Client: What surface does my minibinder cover on the RWD domain of the mouse E3 ubiquitin-protein ligase RNF25?

Target: SEVEVLESIYLDELQVMKGNGRSPWEIFITLHPATAEVQDSQFVCFTLVLRIPVQYPHEVPQISIRNPRGLSDEQIHKISQALGHVAKEGLGTAMLYELIEKGKEILTDN

Starting binder: PSPAERARLQRAVVRANVGGLRAALPDAGDLRSVRRALDEQKRRFVRFLIGSDFTAPEVREQDAEYQAEERRLAREYERRLAQ

Consultant: A mostly helical patch, where the target's V5, I9, A94 and Y97 lie among polar E2, E4, S8 and E98. The binder meets it mainly through helix 2, helped by the following loop and helix 3. All structures and outcomes here are computed, not measured, and real binding may differ.

Client: Call the best design at each point the template. Binder Q10, in helix 1, has no stable target contact. Would Q10I bind less well than the template?

Consultant: No, it is predicted to bind about as well, and the template stays. The binder shifts, but I10 also makes no lasting contact.

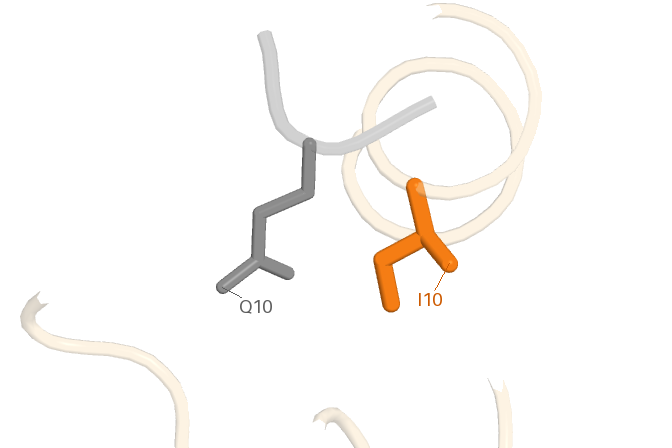
Q10I, with the old side chain gray and the new orange; target residues, blue elsewhere, are too distant to draw. Each close-up shows one of several predicted models, with close polar atoms joined by dashes; the description keeps to bonds found in a majority of the models.

Client: In helix 2, R43 touches target Y97 and pairs with E98, while V46 touches I9 and Y97. L81, in helix 3, has no partner. Do R43V, V46Y and L81H together favour binding?

Consultant: They disfavour predicted binding. No reliable placement emerges. Losing the salt bridge or crowding position 46 could be responsible, but neither is isolated.

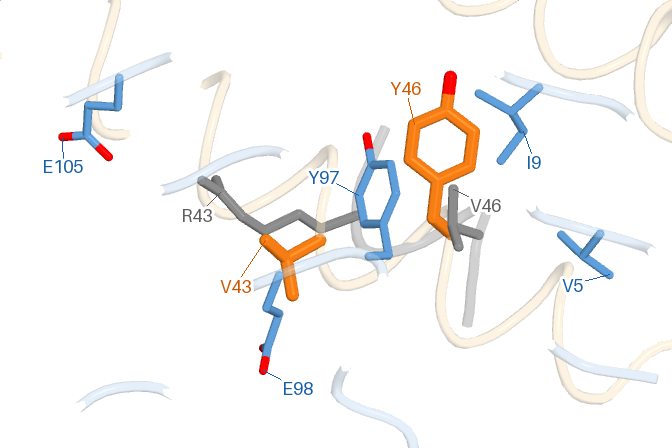
V46Y and R43V beside target V5, I9, Y97, E98 and E105.

Client: I need at least the template's binding. Does Q10I with D27G in a loop and Y77R in helix 3 clear that bar? None replaces a steady contact.

Consultant: No, its predicted binding falls short. The docking is uncertain, perhaps because a flexible glycine or a lost aromatic ring unsettles the binder's fold.

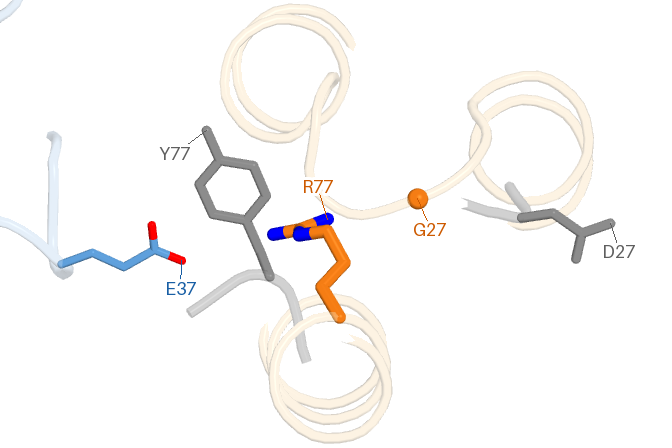
Y77R and D27G, with target E37.

Client: K42, in helix 2, grazes target I9 and Y97. Would K42H bind less well?

Consultant: Yes, less well in the prediction. The mutant has no dependable placement; a short, stiff ring may suit this spot less than a long, flexible chain.

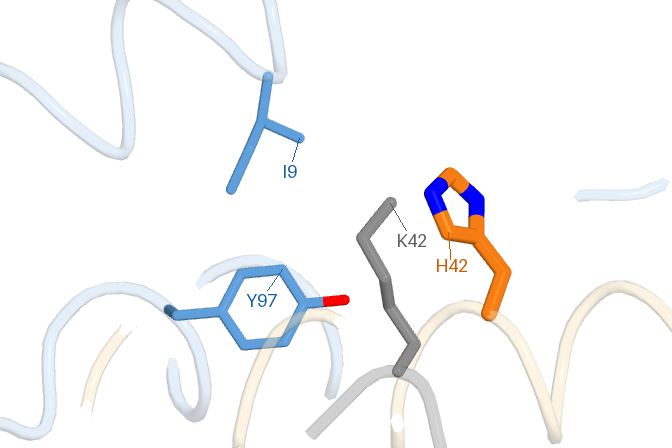
K42H near target I9 and Y97.

Client: V59, in helix 3, makes no consistent contact. Does V59L favour or disfavour binding?

Consultant: It favours modelled binding and becomes the template. L59 rests against target E4 and V5, probably thanks to its longer reach. The binder shifts, bringing its R60 onto target S8, while its loop residue F54 leaves E4, V5 and S8.

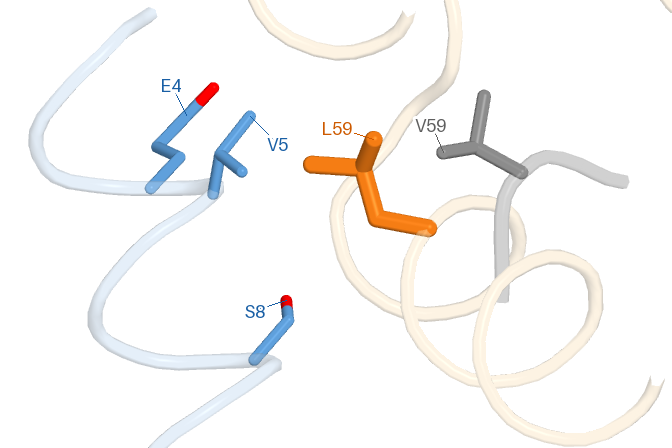
V59L with target E4, V5 and S8.

Client: L73, in helix 3, has no regular target partner. Does L73D measure up to the template?

Consultant: No, it is predicted to fall far short, with no trustworthy arrangement. Replacing a hydrophobic side chain with a charge may disrupt the binder's own packing.

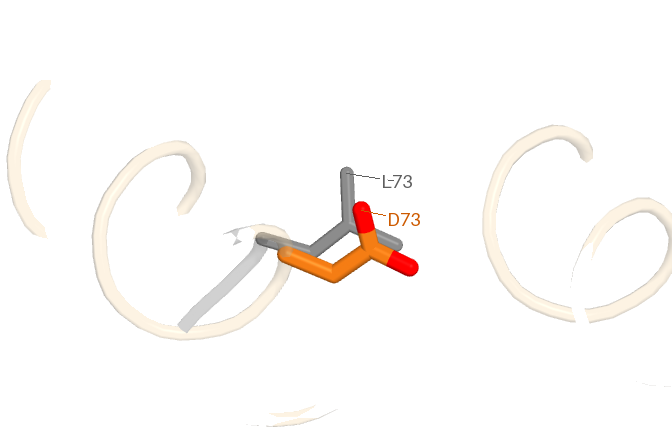
L73D, with no target residue close enough to draw.

Client: L49, in helix 2, leans on target V5. Would L49V bind less well?

Consultant: Yes, far less well, by prediction. Its position on the target is unresolved. Valine is shorter and less suited to helices, so it may fail to cover V5.

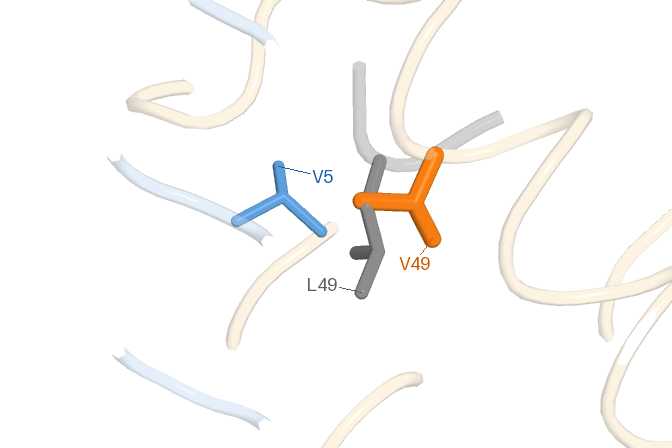
L49V beside target V5.

Client: D39, in helix 2, has no lasting contact. Does D39S help or hinder?

Consultant: It helps predicted binding and joins the template. S39 has no lasting contact either, so contacts do not explain the gain. Removing negative charge facing an acidic target might contribute.

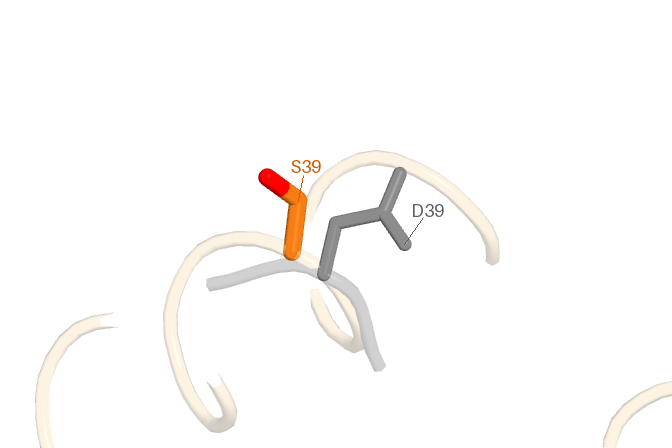
D39S, with no target residue in drawing range.

Client: Binder V46 touches target I9 and Y97; I50, in helix 2, touches E2 and V5 and makes a backbone hydrogen bond to S1; D63, in helix 3, skims S8 and I9. Does V46F with I50N and D63W clear the bar?

Consultant: Yes, it is expected to match the template, which stays. F46 spans target E2, V5, L6, I9 and Y97, N50 hydrogen-bonds to E2's backbone, and W63 meets I9 and Y97. Binder L49 loses V5 and L59 loses E4, so gains and losses may cancel.

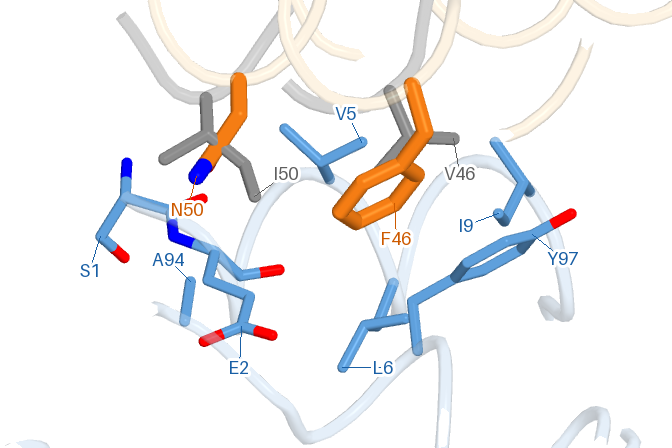
V46F and I50N among target S1, E2, V5, L6, I9, A94 and Y97.

Client: R60, in helix 3, lies against target S8 and L11. Would R60L weaken binding?

Consultant: No, it is predicted to bind better and becomes the template. L60 only brushes those residues, so the contacts leave the improvement unexplained.

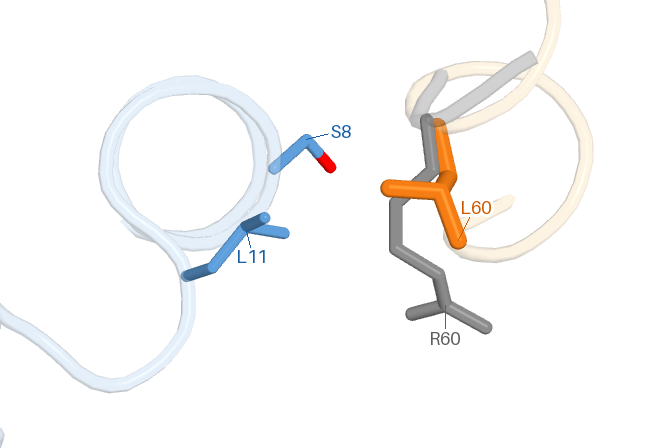
R60L near target S8 and L11.

Client: Binder L9, in helix 1, lacks a stable contact, L60 brushes target S8 and L11, and D63 now touches I9. Do L9E, L60R and D63A favour or disfavour binding?

Consultant: They favour computed binding, and all enter the template. E9 finds no partner. The restored R60 touches target L11 and makes a backbone hydrogen bond to S8, A63 sits against S8, and binder Q67 touches I9 and hydrogen-bonds to its backbone. Binder R47 loses its salt bridge to E98. Small alanine may let helix 3 settle closer, but no single mutation can take the credit.

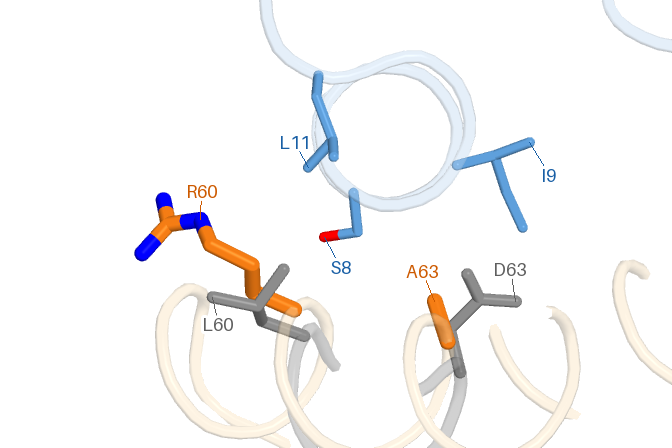
L60R and D63A with target S8, I9 and L11.

Client: Binder K42 now rests on target I9. Is K42M at least as good as the template?

Consultant: Yes, a predicted match, though it is not adopted. M42 reaches I9 and Y97, and salt bridges appear elsewhere. A flexible chain seems to matter more here than charge.

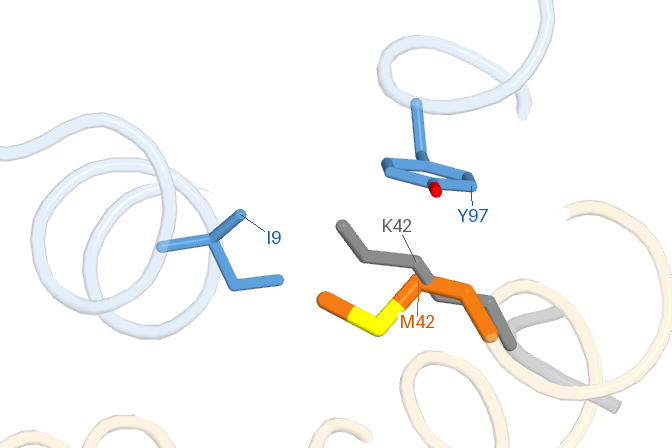
K42M beside target I9 and Y97.

Client: Binder L49 still covers target V5. Would L49M bind less well?

Consultant: Yes, its expected binding is weaker. M49 touches V5 and I9, but binder L59 loses E4 and V5, and R60 loses its bond to S8. Leucine's shape may be what lets both helices sit well.

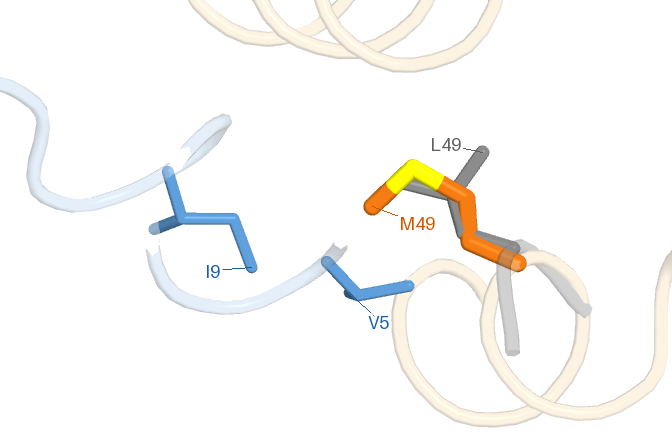
L49M with target V5 and I9.

Client: Binder V46 contacts target I9 and Y97. Does V46F alone favour or disfavour binding?

Consultant: It strongly disfavours predicted binding. F46 meets E2, V5, L6, A94 and Y97, but the binder moves, and its L49 and I50 lose V5. The ring probably displaces its neighbours, a cost that I50N or D63W may offset in the earlier combination.

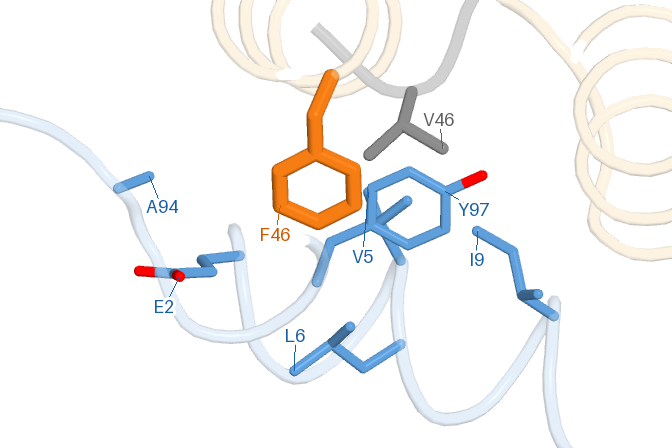
V46F among target E2, V5, L6, I9, A94 and Y97.

Client: Binder R35, in helix 2, grazes target T35; R60 holds S8 and L11; Q67, in helix 3, holds I9. Does R35E with R60Y and Q67F meet the template's standard?

Consultant: No, it falls far short in the prediction. E35 has no stable contact, Y60 skims S8, and F67 touches S8 and I9. The binder shifts, and its L59 leaves E4 and V5. Lost hydrogen bonds and added bulk may both contribute.

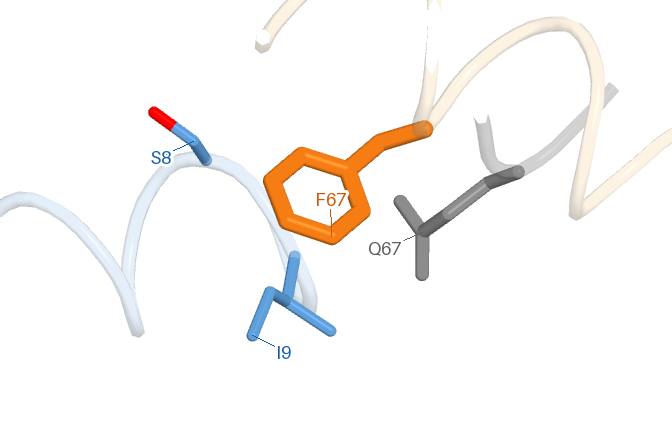
Q67F beside target S8 and I9.

Client: Binder L59 sits against target E4 and V5. Would L59Y bind less well?

Consultant: Yes, modelled binding is far weaker, with no convincing placement. If valine is too short here, tyrosine is plausibly too bulky.

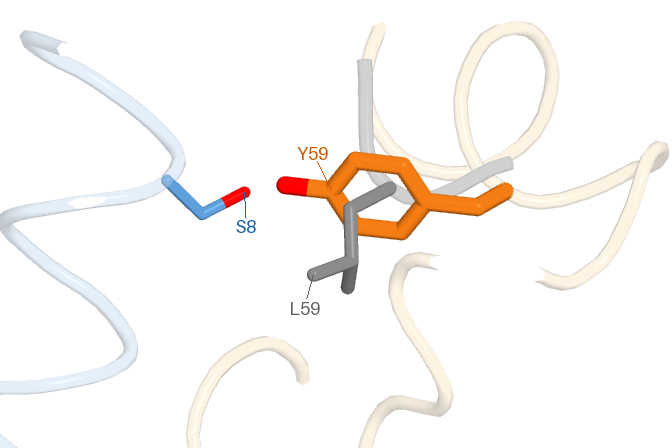
L59Y with target S8.

Client: L38, in helix 2, has no persistent target contact. Does L38A favour or disfavour binding?

Consultant: It disfavours predicted binding. A38 likewise has no partner, while binder L31 and R35 pick up target E37, and Q67 no longer rests against I9. The leucine may support the interface indirectly, through the binder's fold.

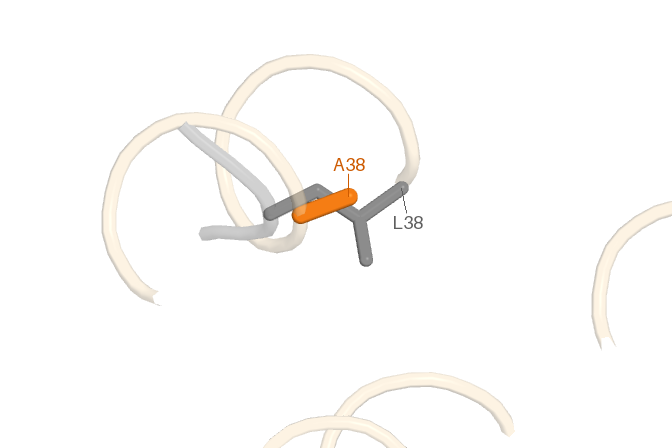
L38A, with no target residue near enough to show.

Client: Which design is best overall?

Consultant: The one carrying L9E, D39S, V59L and D63A, with R60 restored. It is predicted to bind far better than the start, with a confidently modelled interface.

Final binder: PSPAERAREQRAVVRANVGGLRAALPDAGDLRSVRRALSEQKRRFVRFLIGSDFTAPELREQAAEYQAEERRLAREYERRLAQ

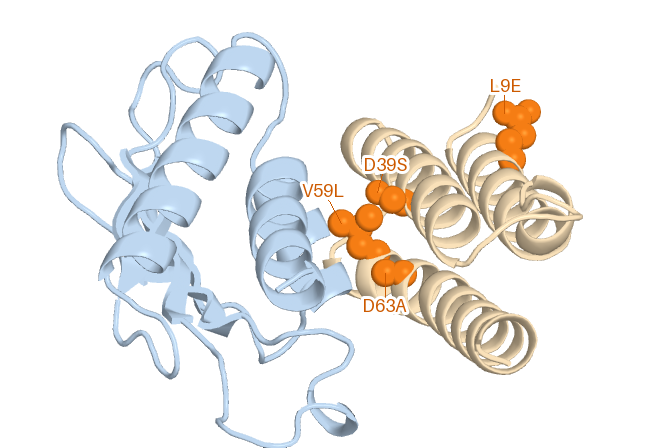
The final complex, with the target pale blue, the binder pale orange and side chains that differ from the start as orange spheres.

Client: What does this target want from a binder?

Consultant: The predictions favour closely fitted aliphatic side chains: V46 against target I9 and Y97, L49 against V5, I50 against E2 and V5, and L59 against E4 and V5. Position 42 accepts flexible lysine or methionine beside I9.

Around these, the favoured design pairs R43 with target E98, sets a small A63 against S8, and hydrogen-bonds to S8 and I9 through R60 and Q67. Arginine is not always preferred at 60, since leucine does better in an earlier template. Away from the contacts, serine is favoured over aspartate at 39.

The predictions argue against histidine at 42, phenylalanine alone at 46, tyrosine at 59, and valine or methionine at 49. They also favour keeping L38 and L73, which probably support the fold. A larger side chain that touches more of the target can still cost its neighbours their hold.